A binder for this site on cytidine deaminase, from an unclassified Sphingomonas, had to satisfy two kinds of chemistry at once. Aromatic rings offered nonpolar surface to cover, while nearby arginines and exposed backbone groups needed polar partners to replace any water they lost.

The target sequence: MNDVKPQHLIAEARKAARNAYAPYSGFGVGAAVLLTDGTIVTGANFENASYGLSLCAETVALATISAQGRLRDVAEIGVIGGLIGPDGPQGTTPVSPCGRCRQIINEAAQLGDRDLPIHCGAAEGDAITTYKLSELLPAAFGPKDLL

The starting design, a 93-residue minibinder: DELLDRIRRERSAEAAIRWLREQGFRFDGPDERSLEVYRLLLDQHADGAEALLDVFRRPRFASAEERERYAEALRGFHHQAAAMLIRFLRAGN

This is the structural model for those sequences.
Amino acid sequence: MNDVKPQHLIAEARKAARNAYAPYSGFGVGAAVLLTDGTIVTGANFENASYGLSLCAETVALATISAQGRLRDVAEIGVIGGLIGPDGPQGTTPVSPCGRCRQIINEAAQLGDRDLPIHCGAAEGDAITTYKLSELLPAAFGPKDLL
Amino acid sequence: DELLDRIRRERSAEAAIRWLREQGFRFDGPDERSLEVYRLLLDQHADGAEALLDVFRRPRFASAEERERYAEALRGFHHQAAAMLIRFLRAGN
């Protein structure tokens, strides 16, 4: 697989998080998704006043990847977030995907037949906690159950 | 822990919440056990945030003090959906 370090994905996620649109939660998240060819695609919050229409950072990145025909090629994901301050998201506590985004990530994981590493970082500092998707969503429902 | 395991196995947060109510869970406290339940619903189900927003939208929080107590307890989640719940609770709607 590619030798992209988790720290590099976290750095790309932080760049993306600066553009988060999160006026309703005040919590900005950025994601960086590594593809099997070494390409990195990023996303950030795309919130809506109607909460059910809000898209998390991981969803924005994966929707972009899907539109490019590469949904089977997802290899690793880095995610960071924090409460939005004057210069963007802040804080040193790692964040993890919510259940909605875990389910969206699982779709890609099953299509590509990979148990994806998810690198959970913070807006600032060096803390990274890495999970496999199967650890975050052990009772997963996905394409293997329907297709 | 059988309660938390059941929440994970349900097909949705809505279904888990329905089952929890049948077991007598009231969603009326920010105690440690309740916060475990809320976090698991947010983490394990695609509809977790929306289902909890619906639960907390009901007019059961009579005072600003009670709403603030919940908001402060949720702050420790470090989670976008929890931050949204906090803003909802503090607005009094």
């Amino acid at each position: 697989m590619n030798d992209v370090k988790p720290q590099h994905l976290i750095a790309e996620a932080r760049k993306a998080a600066r553009n988060a649109y999160a006026p309703y939660s005040g919590f900005g998240v950025g994601a960086a998704v590594l593809l099997t060819d070494g390409t990195i695609v990023t996303g950030a919050n795309f919130e809506n006043a109607s909460y059910g229409l809000s898209l998390c950072a991981e969803t924005v990145a994966l929707a972009t990847i899907s539109a490019q025909g590469r949904l089977r090629d997802v290899a690793e994901i880095g995610v960071i977030g924090g409460l939005i301050g004057p210069d963007g998201p802040q804080g040193t506590t790692p964040v993890s995907p919510c259940g909605r985004c875990r389910q969206i990530i699982n779709e890609a994981a099953q299509l590509g037949d990979r148990d994806l590493p998810i690198h959970c970082g913070a807006a600032e500092g060096d803390a990274i906690t890495t999970y496999k998707l199967s650890e975050l969503l052990p009772a997963a429902f996905g394409p293997k159950d329907l297709l | 822990d059988e309660l938390l395991d059941r929440i994970r196995r349900e097909r949705s947060a809505e279904a888990a919440i329905r089952w929890l109510r049948e077991q007598g869970f009231r969603f009326d406290g920010p105690d440690e056990r309740s916060l475990e339940v809320y976090r698991l619903l947010l983490d394990q189900h695609a509809d977790g945030a929306e289902a909890l927003l619906d639960v907390f939208r009901r007019p059961r929080f009579a005072s600003a003090e009670e709403r603030e107590r919940y908001a402060e307890a949720l702050r420790g989640f470090h989670h976008q959906a929890a931050a949204m719940l906090i803003r909802f609770l503090r607005a009094g709607n």

Nothing was measured experimentally; all structures and binding effects were predicted by computation.

In the starting model, binder residues 42 to 44 in helix 3 formed hydrogen bonds with the target's Gly99, Arg102 and Leu136. Helix 6 lay against the target's Tyr24, Phe27 and Tyr51, and helix 4 also touched Tyr51. Each step made substitutions in the parent, the best binder design up to that point.

## Step 1: Positions 42 and 46

Changing leucine 42 to isoleucine and alanine 46 to valine made predicted affinity fall sharply. Leu42 had shared a backbone hydrogen bond with the target's Gly99, while loop residue Ala46 only grazed the target. The variant could not be placed reliably. Both new side chains branched close to the backbone and may have crowded this segment, but neither could be blamed individually.

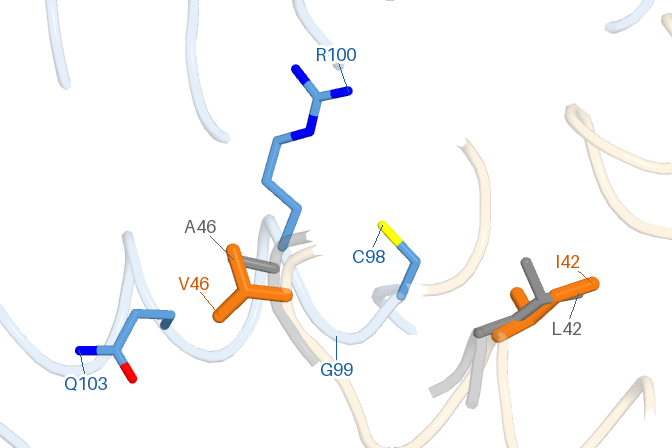
Leucine 42 to isoleucine and alanine 46 to valine, with old side chains gray, new ones orange, and target Cys98, Gly99, Arg100 and Gln103 blue. Only one of the repeated predictions is pictured each time, with dashes for its possible hydrogen bonds; a bond that most other predictions lack is treated as absent in the text.

## Step 2: Positions 46 and 84

With alanine 46 to proline and methionine 84 to leucine, computed binding stayed about level. Pro46 settled against the target's Gln103, and Leu84 in helix 6 kept methionine's contacts with target Tyr24, Ser25 and Tyr51, although binder Arg87 lost touch with Ser25. One hydrophobic side chain apparently stood in for another at 84. The parent was retained.

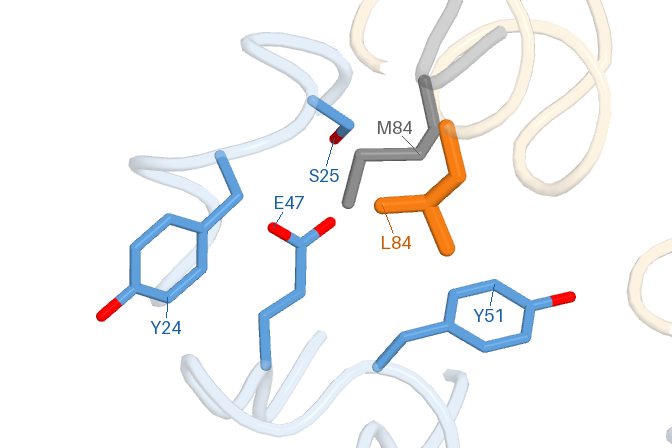
Methionine 84 to leucine, beside target Tyr24, Ser25, Glu47 and Tyr51.

## Step 3: Positions 42 and 44

Leucine 42 to valine, paired with glutamine 44 to glutamate, sent computed binding far down. No dependable binding mode emerged. Gln44 had hydrogen-bonded to the backbone of target Leu136, and if it served as the donor, glutamate could not have replaced it. Valine's low helix propensity offered another possible cause.

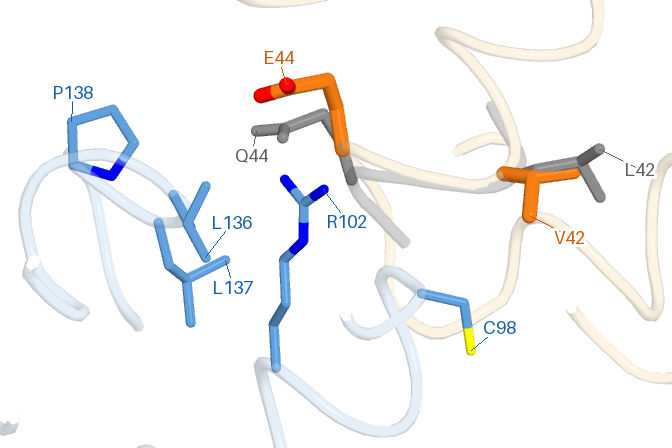
Leucine 42 to valine and glutamine 44 to glutamate, near target Cys98, Arg102 and Leu136.

## Step 4: Positions 43 and 84

This step combined aspartate 43 to serine with methionine 84 to asparagine, and predicted affinity fell steeply. Asp43 had formed a salt bridge with the target's Arg102, and Met84 had covered target Tyr24 and Tyr51. The new complex was too uncertain to inspect, but losing the charge, the nonpolar cover or both could have explained the result.

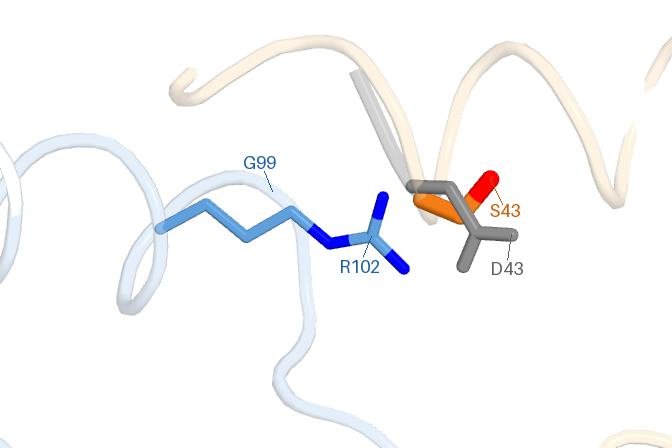
Aspartate 43 to serine, with target Gly99 and Arg102.

## Step 5: Position 80

Changing glutamine 80 to proline left predicted affinity essentially unchanged, and the parent stayed. Gln80 had touched the target's Phe27 and hydrogen-bonded to its Asn45. Proline gave up that bond, kept Phe27 and added target Val29, while binder Arg87 lost contact with target Tyr24. New nonpolar contact may have offset the losses, and the position, early in helix 6, probably made proline tolerable.

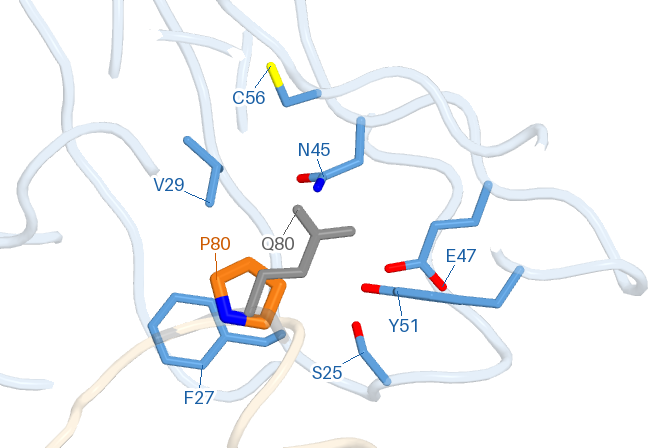
Glutamine 80 to proline, among target Phe27, Val29 and Asn45.

## Step 6: Position 42

When leucine 42 to tyrosine was tried alone, computed binding went down. Tyr42 preserved the backbone hydrogen bond with target Gly99 and added contact with target Cys98, so the contacts did not explain the loss. Touching more of the target was no guarantee of improvement.

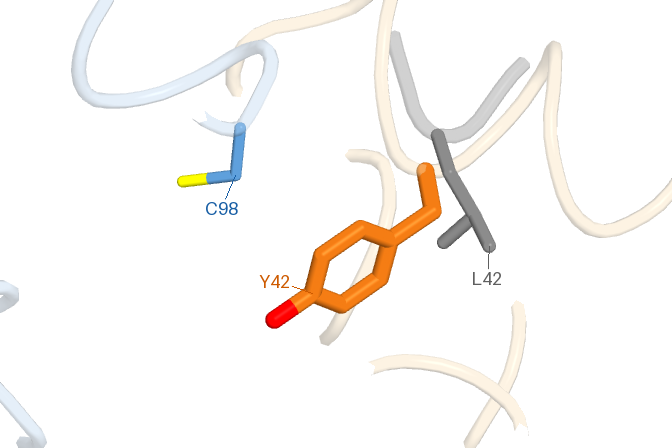
Leucine 42 to tyrosine, next to target Cys98.

## Step 7: Positions 42 and 87

After leucine 42 to glutamine and arginine 87 to serine, predicted affinity fell. The binder's placement became uncertain. Arg87 had reached from helix 6 to hydrogen-bond with the backbone of target Pro23 and lie along Tyr24 and Ser25. Serine was probably too short for this, though the polar substitution at 42 may also have contributed.

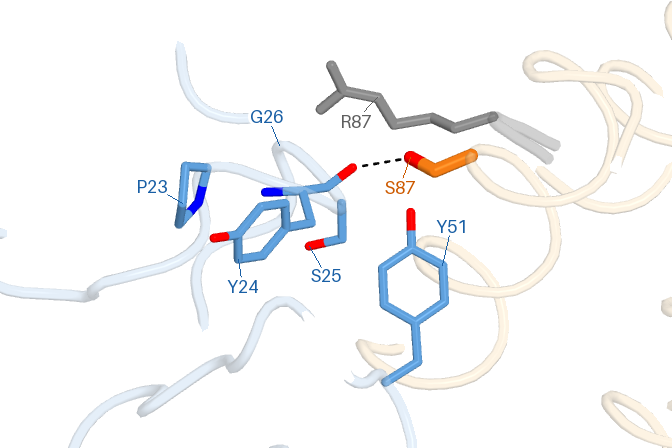
Arginine 87 to serine, facing target Pro23, Tyr24 and Ser25.

## Step 8: Position 50

Glutamate 50 to valine made little difference to computed binding and was not kept. In helix 4, Glu50 had only brushed the target's Tyr51 and Gly52, and valine brushed Gly52 alone. Binder Arg87 also lost contact with target Tyr24. The charge at 50 seemed to matter little in this parent.

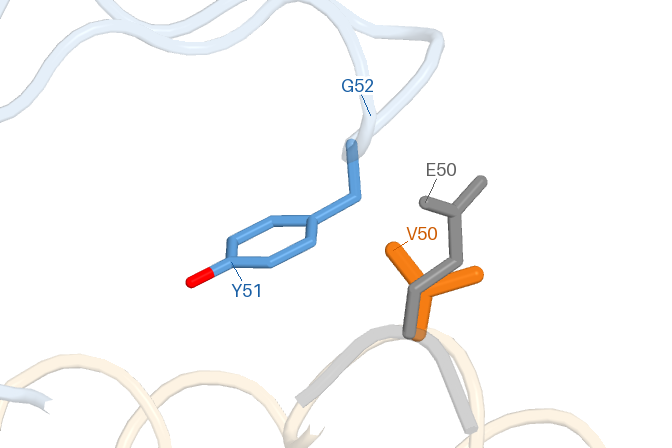
Glutamate 50 to valine, near target Tyr51 and Gly52.

## Step 9: Positions 78 and 79

With histidine 78 to threonine and histidine 79 to methionine, predicted affinity rose, and the variant became the parent. Both residues sat in the loop before helix 6. Thr78 kept the contact with target Thr93 and added Phe27, while Met79 lay against target Cys98 as histidine had. Binder Gln80 gained contact with target Ser25, and binder Arg87 lost target Tyr24. A compact threonine and a flexible, nonpolar methionine may have fitted better than two polar rings, but their effects were not separated.

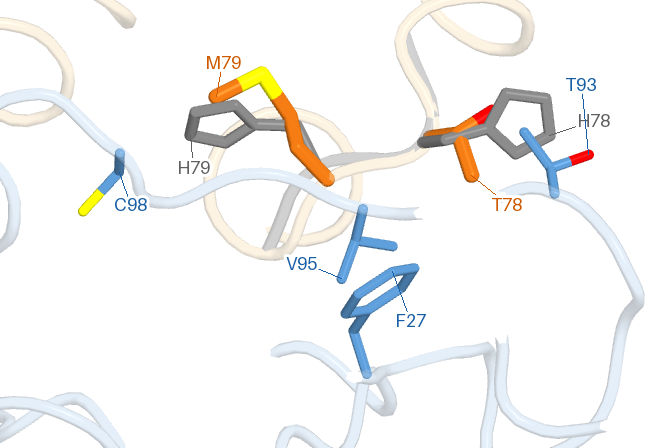
Histidine 78 to threonine and histidine 79 to methionine, with target Phe27, Thr93, Val95 and Cys98.

## Step 10: Positions 43 and 84

Aspartate 43 to glutamate came with methionine 84 to tyrosine, and computed binding went up. Both were carried forward. Glu43, longer by one carbon, kept aspartate's interactions with target Gly99 and Arg102 and added a hydrogen bond to Ser96. Tyr84 met the same target residues as methionine, Tyr24, Ser25 and Tyr51, now with an aromatic ring.

Elsewhere, binder Thr78 gained a backbone-to-backbone hydrogen bond with target Ser96, which binder Met79 now also touched. Binder Ala81 reached target Cys98, while binder Gln80 left target Ser25. The benefit may have come partly from a closer seating of the loop, and neither substitution could take sole credit.

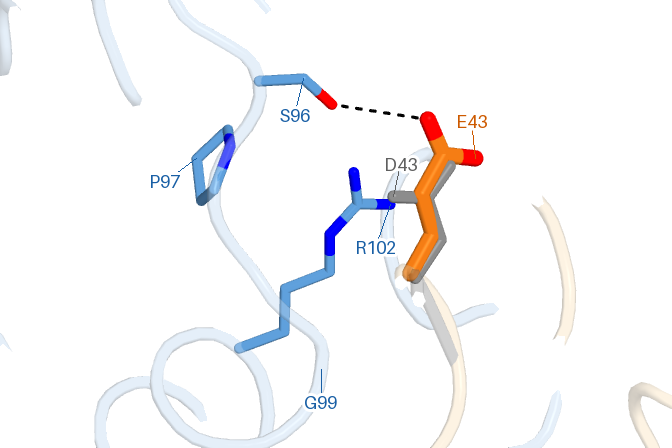
Aspartate 43 to glutamate, beside target Ser96, Gly99 and Arg102.

## Step 11: Position 84

On changing tyrosine 84 to glutamine, predicted affinity fell. Glutamine still touched the target's Ser25 and Tyr51 but no longer its Tyr24. This isolated substitution suggested that position 84 benefited from a broad, largely nonpolar side chain spanning both target tyrosines.

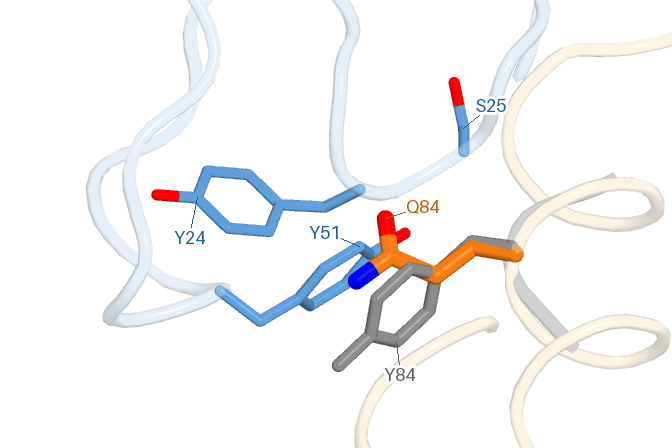
Tyrosine 84 to glutamine, with target Tyr24, Ser25 and Tyr51.

## Step 12: Position 81

Alanine 81 to aspartate made computed binding go up and gave a new parent. Ala81, in helix 6, had simply rested against target Cys98. Aspartate kept that contact and added a hydrogen bond to target Tyr51 and a salt bridge with target Arg100, although binder Met79 lost target Ser96. These polar partners probably repaid the cost of removing water from the carboxylate.

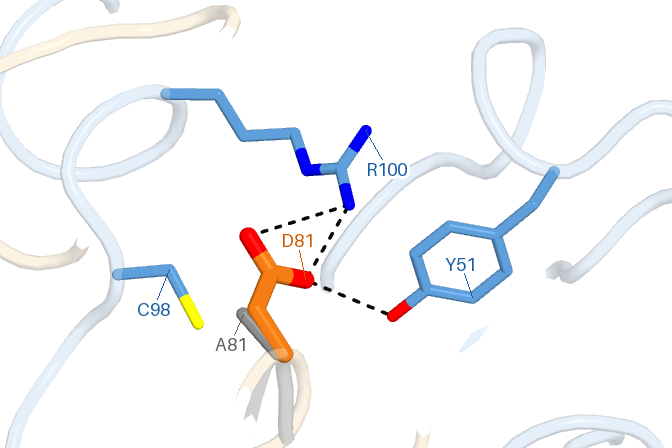
Alanine 81 to aspartate, among target Tyr51, Cys98 and Arg100.

## Step 13: Positions 11 and 49

Following arginine 11 to glutamate and alanine 49 to leucine, predicted affinity held roughly steady, so neither was adopted. Loop position 11 lost its contact with target Phe141, while Leu49 pressed on target Tyr51, which alanine had only skimmed. The hydrogen bond to Tyr51 passed from binder Asp81 to Gln80. Gains and losses may have cancelled.

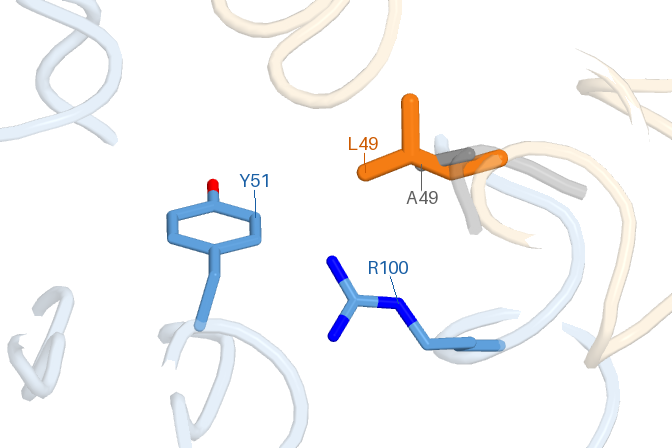
Alanine 49 to leucine, near target Tyr51 and Arg100.

## Step 14: Positions 46 and 83

Together, alanine 46 to glutamate and alanine 83 to tryptophan drove computed binding sharply down. No trustworthy complex was obtained. In the parent, Ala46 lay against target Arg100, and Ala83 in helix 6 against target Ser25 and Phe27. Either site may have lacked room for a larger residue, despite the possible attraction between glutamate and Arg100.

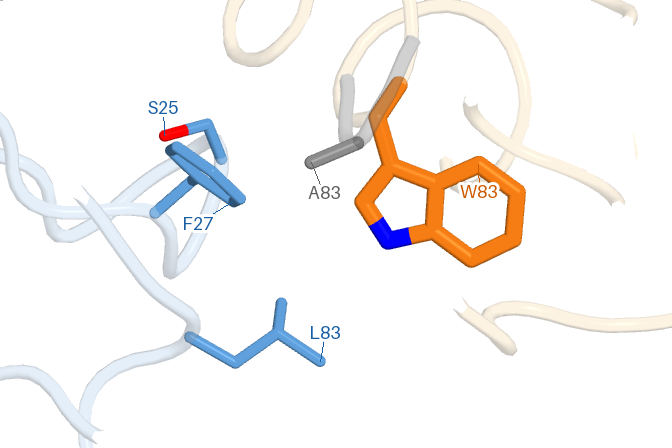
Alanine 83 to tryptophan, with target Ser25, Phe27 and Leu83.

## Step 15: Positions 83 and 87

Alanine 83 to arginine and arginine 87 to leucine brought a large fall in predicted affinity. Arg83 kept alanine's contacts and reached the target's Leu83. Leu87 touched target Tyr24 but lost Ser25 and the hydrogen bond to the Pro23 backbone, and binder Tyr84 also left target Ser25. The missing donor at 87, the bulk at 83 or both may have loosened helix 6 from this target loop.

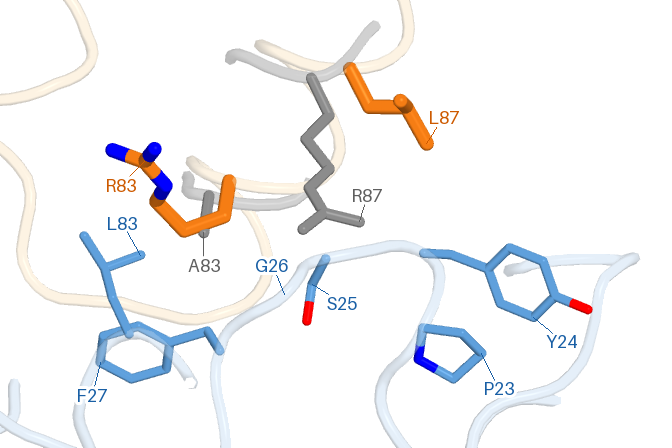
Alanine 83 to arginine and arginine 87 to leucine, beside target Pro23, Tyr24, Ser25, Phe27 and Leu83.

## Step 16: Positions 46 and 77

With alanine 46 to isoleucine and phenylalanine 77 to tyrosine, computed binding went down steeply. The prediction settled on no convincing arrangement. Isoleucine may have been too bulky beside target Arg100. Alternatively, since Phe77 in helix 5 had scarcely reached target Ser96, the added hydroxyl may have acted by disturbing the binder's own fold.

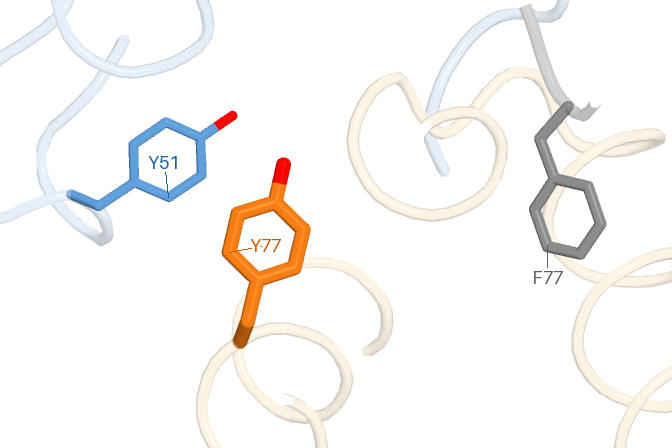
Phenylalanine 77 to tyrosine, with target Tyr51, shown with the variant superimposed on the parent's pose.

## Step 17: Positions 83 and 84

Alanine 83 to glutamate was combined with tyrosine 84 to arginine, and predicted affinity fell. Glu83 kept target Phe27 but exchanged target Ser25 for Leu83. Arg84 touched the same residues as tyrosine. Charged groups perhaps suited this largely aromatic surface less well, though the contacts did not show which substitution was responsible.

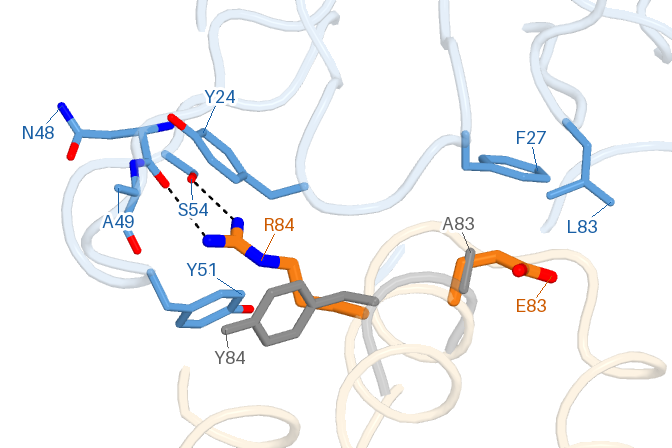
Alanine 83 to glutamate and tyrosine 84 to arginine, near target Tyr24, Phe27, Tyr51 and Leu83.

## What the predictions favored

The best design came from step 12, with predicted affinity far above that of the start. It carried aspartate 43 to glutamate, histidine 78 to threonine, histidine 79 to methionine, alanine 81 to aspartate and methionine 84 to tyrosine.

Its sequence: DELLDRIRRERSAEAAIRWLREQGFRFDGPDERSLEVYRLLLEQHADGAEALLDVFRRPRFASAEERERYAEALRGFTMQDAAYLIRFLRAGN

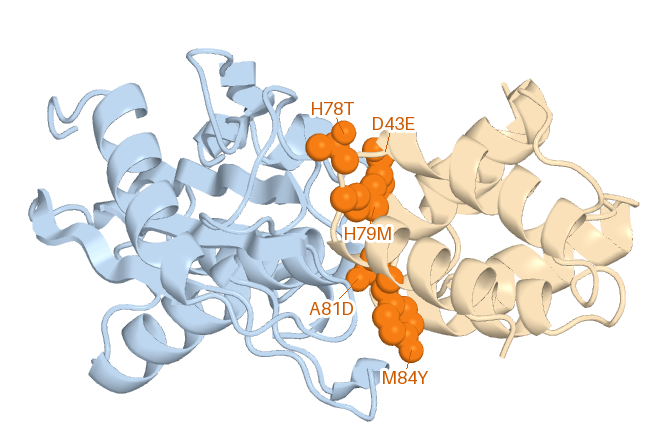
The whole final complex, with the target pale blue, the binder pale orange and side chains that differ from the start as orange spheres.

The predictions favored acidic side chains placed to meet both a target arginine and a hydrogen-bond partner. Binder Asp81 paired with target Arg100 and Tyr51, and binder Glu43 with target Arg102 and Ser96. The case for Asp81 was firmer because it was introduced alone.

Against the target's Tyr24 and Tyr51, the models preferred an aromatic or hydrophobic residue at binder position 84. Thr78 and Met79 were favored as a pair along the target loop from Thr93 to Cys98. Hydrogen bonds to the target backbone came from the main chain of Leu42 and Thr78 and from the long polar side chains of Gln44 and Arg87. Positions 50 and 80 each tolerated the one substitution tried.

The predictions argued against tyrosine at 42 and glutamine at 84, each tested alone. Paired substitutions gave less certain warnings against other replacements of Leu42, removing the charge at 43, replacing Gln44 or Arg87, enlarging Ala83, and putting valine, isoleucine or glutamate at 46, where proline was tolerated. Overall, the modelled site favored a binder that matched its arginines with well-placed acids, covered its tyrosines and stayed compact at positions 46 and 83.